The target is a response regulator transcription factor from Bacillota, or possibly one domain of it.

Target sequence: MKNDESITFTTNERKFVNKLFYIDKIKNNSNKEILSKREKEVLQVLSQGLSNKEIAENLNISLATVKTHIIKIYSKLNVSSRVQAVEKAKKLSLL

Starting minibinder sequence: MSKKKKVKATGPASPLIGYEEDGYVYLTSNLLLSDEDDSDDFARFTSYFKKDDDDEDSIKVKATIFSDKNYDISAAFRLLLKQLAKQYGL

Backbone model:
Amino acid sequence: MKNDESITFTTNERKFVNKLFYIDKIKNNSNKEILSKREKEVLQVLSQGLSNKEIAENLNISLATVKTHIIKIYSKLNVSSRVQAVEKAKKLSLL
Amino acid sequence: MSKKKKVKATGPASPLIGYEEDGYVYLTSNLLLSDEDDSDDFARFTSYFKKDDDDEDSIKVKATIFSDKNYDISAAFRLLLKQLAKQYGL
């Protein structure tokens, strides 16, 4: 297993990444919370040790929706696992 | 020698998070690698380039893989780009 890989991509992929930077820069000009209301709810039940399926049942949403929220939470908290997500959330007083 | 079949990533992709540091721009997004119920396997893709550099060929991408499985990372990056295009209307 490798933790880091460099990726070769085409000129069109490079142009697309550059466009995404400008769009992201515009969005980052707003003072918004890192986690949405629904993401905070998912994080709370995730911290209780529930599986993805149990979270879906608890919040009455689909499993696919739960996984979408989880990957957004990991991105916004810059973490790489459930354990790290819970630890980071405790440090940031999000629980 | 072992030639293992590479696993295909499934998505979804997180929205972009961008920041600037030491004259470089960094754009990061995570891609979920598995659709299994209890898998949290994902890859973090970070694109970076020097701020105000007009050379589009200078953009680099680093992938960090949080999985023990042998995923096709080039295919995963292309899936990430397709999902980001959909998210941002491109």

All structures and binding effects described here are computed, and none has been measured.

## Trial 1

Asp37Asn + Ile59Gly + Tyr88Glu is predicted to destabilize the complex. In the starting design, binder loop residue Asp37 hydrogen-bonds through its backbone to target Asn52 and touches Leu63. Binder Ile59 rests on target Phe9, and the helical Tyr88 on target Leu20 and Ile23. The variant cannot be placed reliably. Glycine and glutamate would both remove nonpolar contact, a plausible cost, though the mutations cannot be judged separately. The starting design remains the parent.

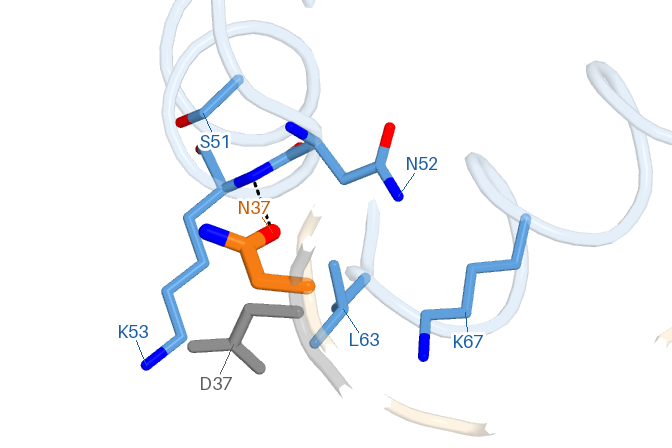
Asp37Asn, with the old side chain in gray, the new one in orange, and target Ser51, Asn52, Lys53, Leu63 and Lys67 in blue. These views use one predicted model apiece and draw its polar contacts as dashes; the text follows the consensus of the predictions, so the two can differ.

## Trial 2

Thr64Ser is predicted to stabilize the complex greatly. Position 64 lies in the binder's fourth strand, which pairs with the target's N-terminal strand. Serine keeps threonine's hydrogen bond to target Asp4 and adds contact with Lys2. Dropping the methyl group while keeping the hydroxyl may let the strands settle together more easily, although contacts also shift in distant loops. This variant becomes the parent.

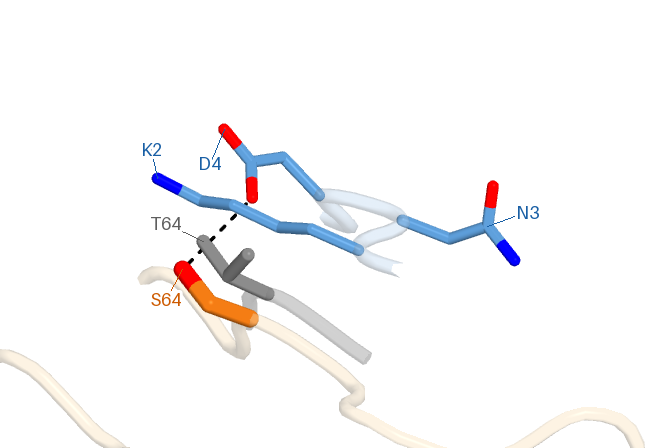
Thr64Ser beside target Lys2, Asn3 and Asp4.

## Trial 3

With Leu27Phe + Phe66Leu, the complex is predicted to be strongly destabilized. Binder Leu27, in the second strand, lies against target Leu20, Phe21 and Asp24, while binder Phe66, in the fourth, meets target Lys2 and Ser80. No trustworthy binding mode emerges for the variant. Both positions stay hydrophobic, so shape may matter at one or both.

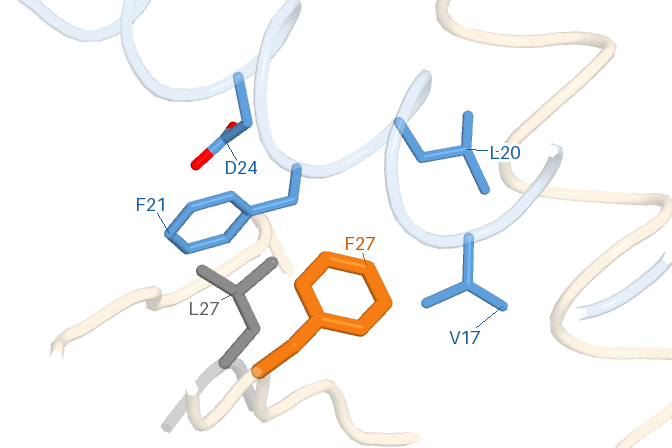
Leu27Phe among target Val17, Leu20, Phe21 and Asp24.

## Trial 4

Phe66Gln + Leu84Tyr is predicted to destabilize the complex. Binder Gln66 still touches target Lys2 and now hydrogen-bonds to Ser80, where the phenyl ring made only nonpolar contact. In the binder helix, Tyr84 takes over leucine's contact with target Leu20, but binder Leu27 loses its own. The added hydrogen bonding may not repay the loss of the ring or the extra bulk beside target Leu20.

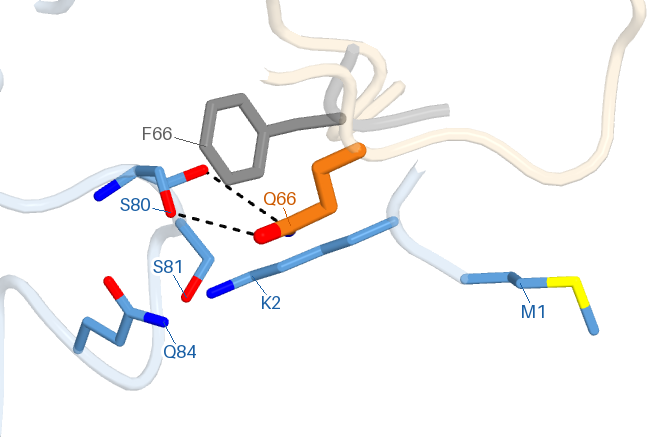
Phe66Gln with target Met1, Lys2, Ser80, Ser81 and Gln84.

## Trial 5

For Ile65Glu + Ser67Arg, the prediction is a large destabilization. Binder Ile65 pairs its backbone with target Asn3 and lies against Asn3 and Glu5; binder Ser67, in the following loop, only grazes target Met1. The variant's position on the target is uncertain. Glu65 would replace a good strand former with a negative charge near target Glu5, which could disturb the pairing, though Arg67 may also contribute.

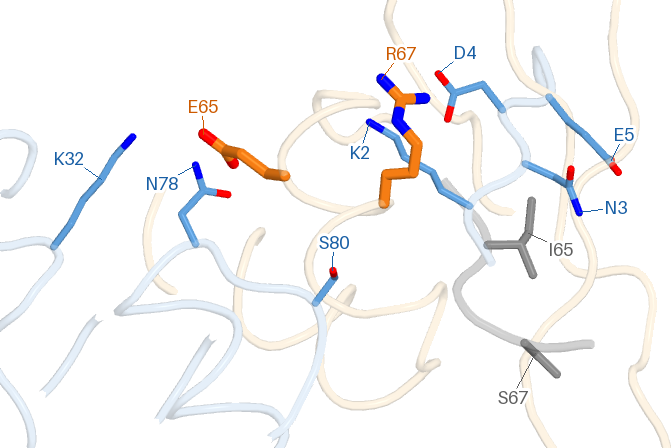
Ile65Glu + Ser67Arg laid onto the parent's pose, near target Lys2, Asn3, Asp4 and Glu5.

## Trial 6

Pro15Gln + Ile17Trp is predicted to destabilize the complex severely. Binder loop residue Pro15 rests on target Lys72, whereas glutamine makes almost no contact. In the first strand, binder Ile17 touches target Ser75 and Lys76; tryptophan trades Ser75 for Ile34 and hydrogen-bonds to the Lys76 backbone. Binder Pro12 also leaves target Thr68. A more flexible loop beside a bulkier residue may unseat this segment.

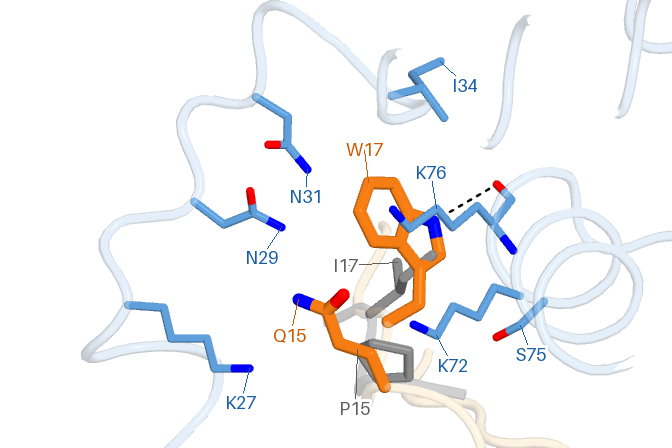
Pro15Gln + Ile17Trp with target Lys27, Ile34, Lys72, Ser75 and Lys76.

## Trial 7

Ser14Tyr + Tyr19Glu + Phe42Lys is predicted to destabilize the complex heavily. Binder Ser14 sits in a loop against target Ile71 and Lys72, binder Tyr19 has no lasting contact, and binder Phe42, in the third strand, covers target Tyr74 and Ser80. The variant has no dependable pose. Tyrosine might crowd the serine's site, and lysine would replace aromatic contact with a charge, but neither effect is isolated.

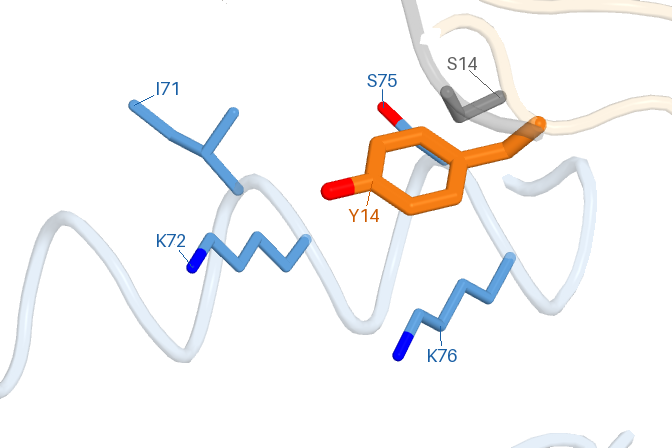
Ser14Tyr near target Ile71, Lys72, Ser75 and Lys76.

## Trial 8

Asp37Gly is predicted to destabilize the complex sharply. The binder's aspartate has a backbone hydrogen bond to target Asn52 and contact with Leu63, and glycine merely brushes this region. Nearby, binder Asp40 loses its salt bridge to target Arg82. In this parent, glycine may loosen the acidic loop enough to displace its neighbors.

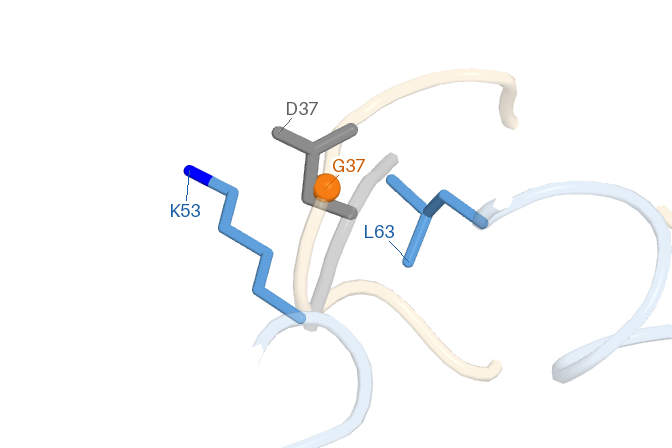
Asp37Gly beside target Lys53 and Leu63.

## Trial 9

Phe49Val + Ala63Lys + Phe66Tyr gives a complex predicted to be far less stable. Binder Val49 still meets target Phe21, and binder Tyr66 keeps target Lys2 and Ser80. Binder Lys63 touches target Ile7 as alanine did but lacks the backbone hydrogen bond to Glu5, and binder Ile65 loses its packing against target Asn3 and Glu5. This suggests disturbed strand pairing, without establishing which mutation is responsible.

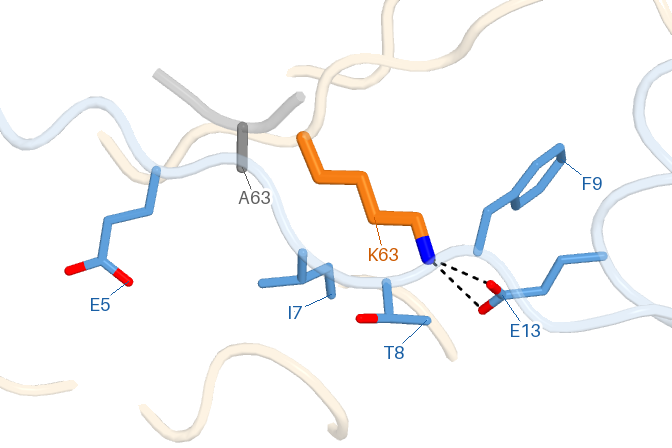
Ala63Lys with target Glu5, Ile7, Thr8, Phe9 and Glu13.

## Trial 10

Gly18Pro is predicted to destabilize the complex greatly. Binder Gly18, in the first strand, makes only glancing contact with target Asp24, and the variant cannot be docked with confidence. So little contact explains little. Proline restricts the backbone and removes its amide hydrogen, which this parent may be unable to accommodate.

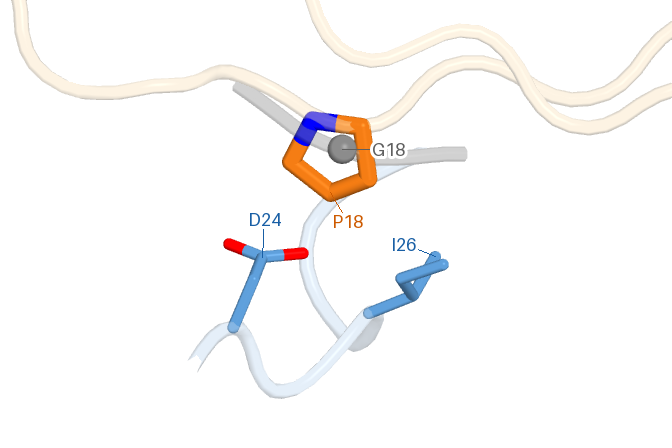
Gly18Pro laid onto the parent's pose, near target Asp24 and Ile26.

## Trial 11

Asp40Ser + Val61Leu is predicted to destabilize the complex by a wide margin. Binder loop residue Asp40 hydrogen-bonds to target Asn52 and Tyr74, touches Ile70 and forms a salt bridge with Arg82. Binder Val61 pairs its backbone with target Ile7 and fits against Ile7 and Phe9. No reliable arrangement is found for the variant. Serine cannot make the salt bridge, and leucine is larger and less suited to a strand, so either could be costly.

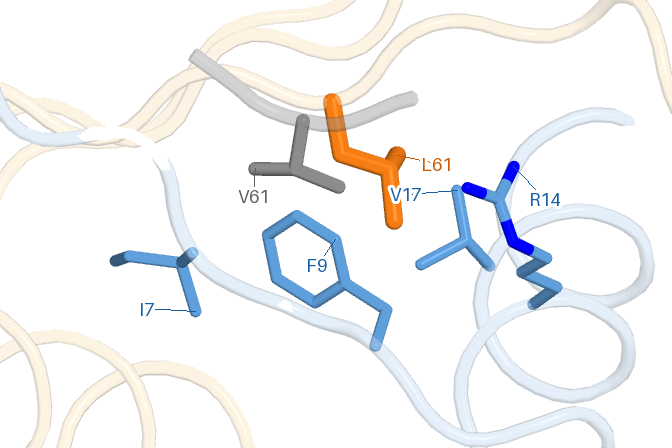
Val61Leu among target Ile7, Phe9, Arg14 and Val17.

## Trial 12

Glu20Gln + Ala63Pro is predicted to destabilize the complex. Binder position 20 has no steady contact with either side chain. Binder Pro63 still touches target Ile7 but loses alanine's backbone hydrogen bond to Glu5, as expected of a residue with no amide hydrogen. Binder Val61 also loses its pairing and packing with target Ile7, so a frayed strand junction is a likely explanation.

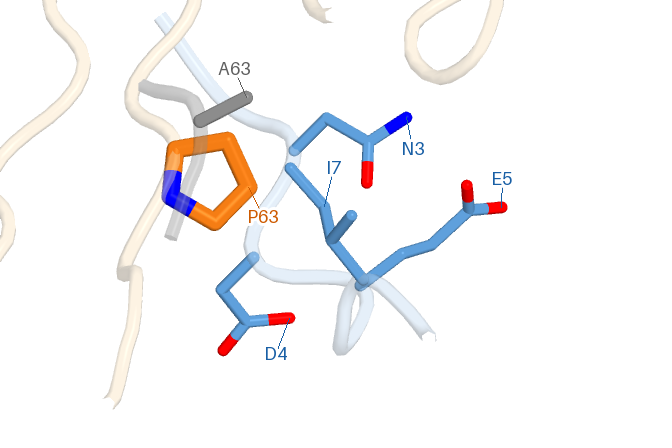
Ala63Pro beside target Asn3, Asp4, Glu5 and Ile7.

## Trial 13

Val25Ile + Ile73Tyr is predicted to destabilize the complex substantially. In the binder's second strand, Ile25 keeps valine's contact with target Phe21. In its helix, Tyr73 presses on target Glu5, which isoleucine scarcely reached. Binder Val61 loses its backbone bond to target Ile7, and binder Leu27 leaves target Leu20. The added bulk may push neighboring contacts apart.

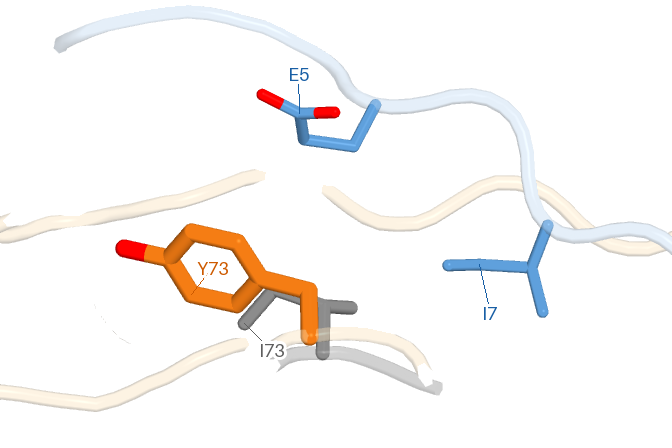
Ile73Tyr near target Glu5 and Ile7.

## Trial 14

Asp40Gln + Leu81Tyr is predicted to make the complex less stable. Binder Gln40 keeps target Asn52 and Ile70 and hydrogen-bonds to the Lys67 backbone, but gives up aspartate's hydrogen bond to Tyr74 and salt bridge to Arg82. In the helix, binder Tyr81 touches target Glu13 and Phe16 as leucine did. The lost charge pair is a plausible cause, though the larger ring may also matter.

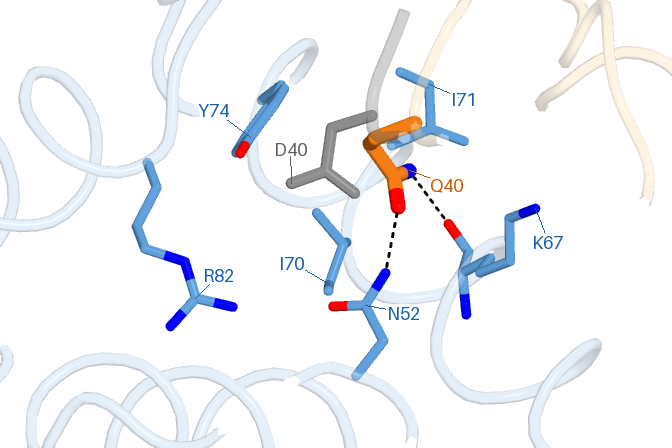
Asp40Gln with target Asn52, Lys67, Ile70, Ile71, Tyr74 and Arg82.

## Trial 15

Phe49Arg is predicted to destabilize the complex. At this third-strand position, the binder's arginine still lies against target Phe21, but its positive charge sits close to target Lys25. In this pose, repulsion and the loss of ring-to-ring contact may together outweigh what the arginine offers.

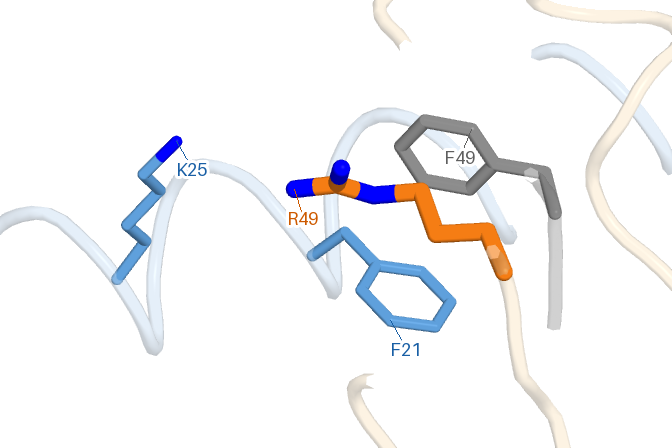
Phe49Arg beside target Phe21 and Lys25.

## Trial 16

For Ala85Val, the complex is predicted to be destabilized. Both side chains reach target Phe16 from the binder helix, so valine adds no new partner. Meanwhile binder Leu27 leaves target Leu20, and binder Ile65 leaves target Glu5. Valine's branched side chain is less favorable in a helix and may be too wide for this spot.

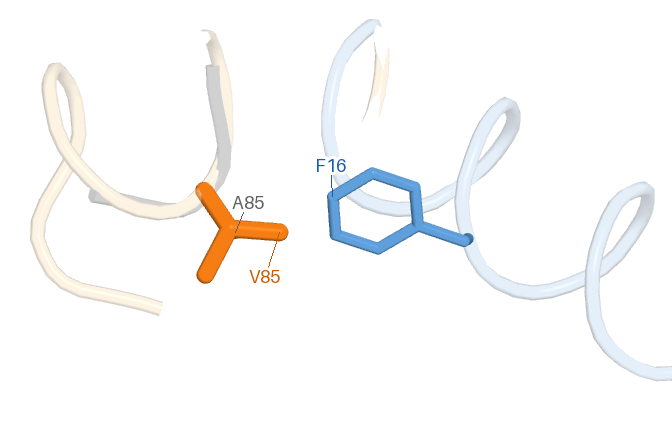
Ala85Val against target Phe16.

## Trial 17

Gly18Pro + Asp37Gly + Phe49Arg is predicted to stabilize the complex, although each mutation alone was predicted to destabilize it in this same parent. Binder Pro18 now touches target Asn29, and neighboring Leu16 gains contact with target Ile26 and a backbone hydrogen bond to Asn29. Binder Gly37 still makes little contact. Binder Arg49 keeps target Phe21 but now hydrogen-bonds to Asn18 and Tyr22, without the close approach to Lys25.

The combination may allow a shifted fit that no single mutation reaches, so the gain belongs to the set. It becomes the parent.

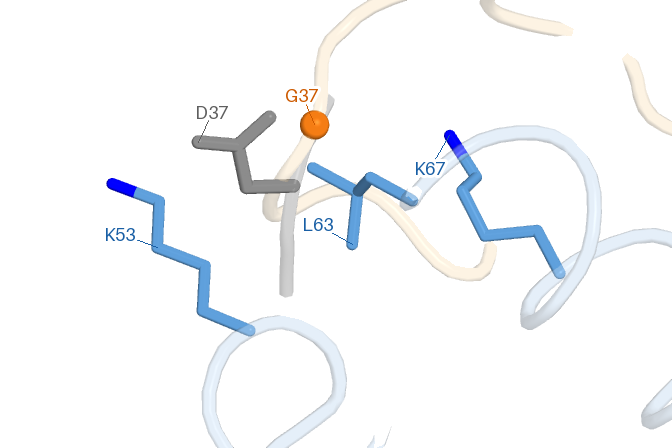
Asp37Gly near target Lys53, Leu63 and Lys67.

## Trial 18

Leu16Phe + Glu36Lys + Arg78Pro is predicted to destabilize the complex. Binder loop residue Phe16 keeps target Leu20 and reaches Ile23 and Asp24, but loses leucine's contact with Ile26 and backbone bond to Asn29. Binder Lys36 retains the backbone bond to target Lys67, and binder position 78 only skims target Glu13 before and after. The rearranged loop or a proline within the binder helix could account for the result.

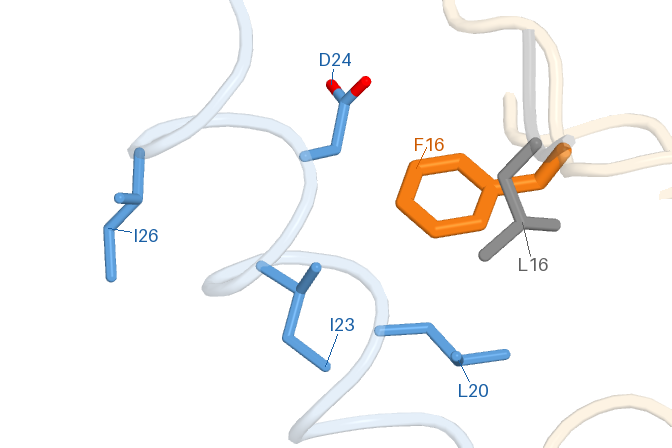
Leu16Phe with target Leu20, Ile23, Asp24 and Ile26.

## Trial 19

Glu21Lys + Asp53Ser is predicted to stabilize the complex. Binder position 21, in the first strand, has no lasting contact before or after, and loop residue Ser53 just grazes target Tyr22. Elsewhere, binder Ile65 gains contact with target Asn3 and binder Tyr88 with target Ile23, while other contacts lapse. These changes do not clearly explain the gain, which may be indirect. Both mutations are kept.

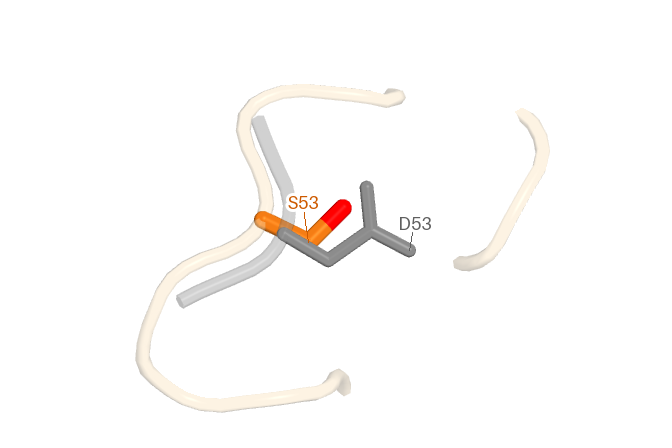
Asp53Ser, with no target residue close enough to be drawn.

## Final design

The best design carries Gly18Pro + Glu21Lys + Asp37Gly + Phe49Arg + Asp53Ser + Thr64Ser. Its interface is modelled with confidence, and its complex is predicted to be far more stable than the starting one.

Final sequence: MSKKKKVKATGPASPLIPYEKDGYVYLTSNLLLSDEGDSDDFARFTSYRKKDSDDEDSIKVKASIFSDKNYDISAAFRLLLKQLAKQYGL

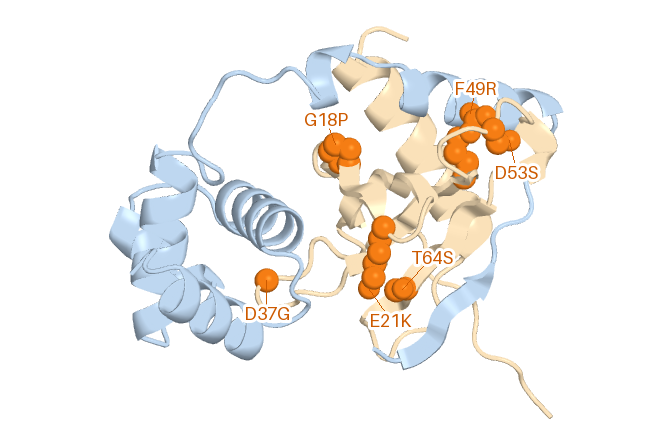
The whole final complex, with the target in pale blue, the binder in pale orange, and side chains that differ from the start as orange spheres.

## What the target wants

The predictions favor a binder strand that pairs with the target's N-terminus through the backbones of Val61, Ala63 and Ile65. Compact nonpolar side chains suit these positions, and a small hydroxyl suits position 64, opposite target Asp4. Serine there is the only mutation predicted to help on its own.

They also favor closely fitted hydrophobic cover. Binder Phe45, Val61 and Phe77 meet target Ile7, with the latter two also reaching Phe9. Binder Leu81, Leu84, Ala85 and Leu90 surround target Phe16, while binder Leu16, Val25 and Leu27 cover target Leu20 and Phe21. Binder Phe42 and Phe66 bring aromatic rings to the region around target Ser80.

Among polar contacts, the predictions favor an acid at binder position 40 facing target Arg82, another at 57 facing target Arg14, and loop backbone groups near target Lys67. Arginine suits binder position 49 in the setting of Pro18 and Gly37, where it reaches target Asn18 and Tyr22.

The predictions argue against proline or added charge in the pairing strand, extra bulk at snug hydrophobic sites, and removal of the acid at position 40, though most of that evidence comes from combined mutations. Gly18Pro, Asp37Gly and Phe49Arg are favored together and disfavored singly.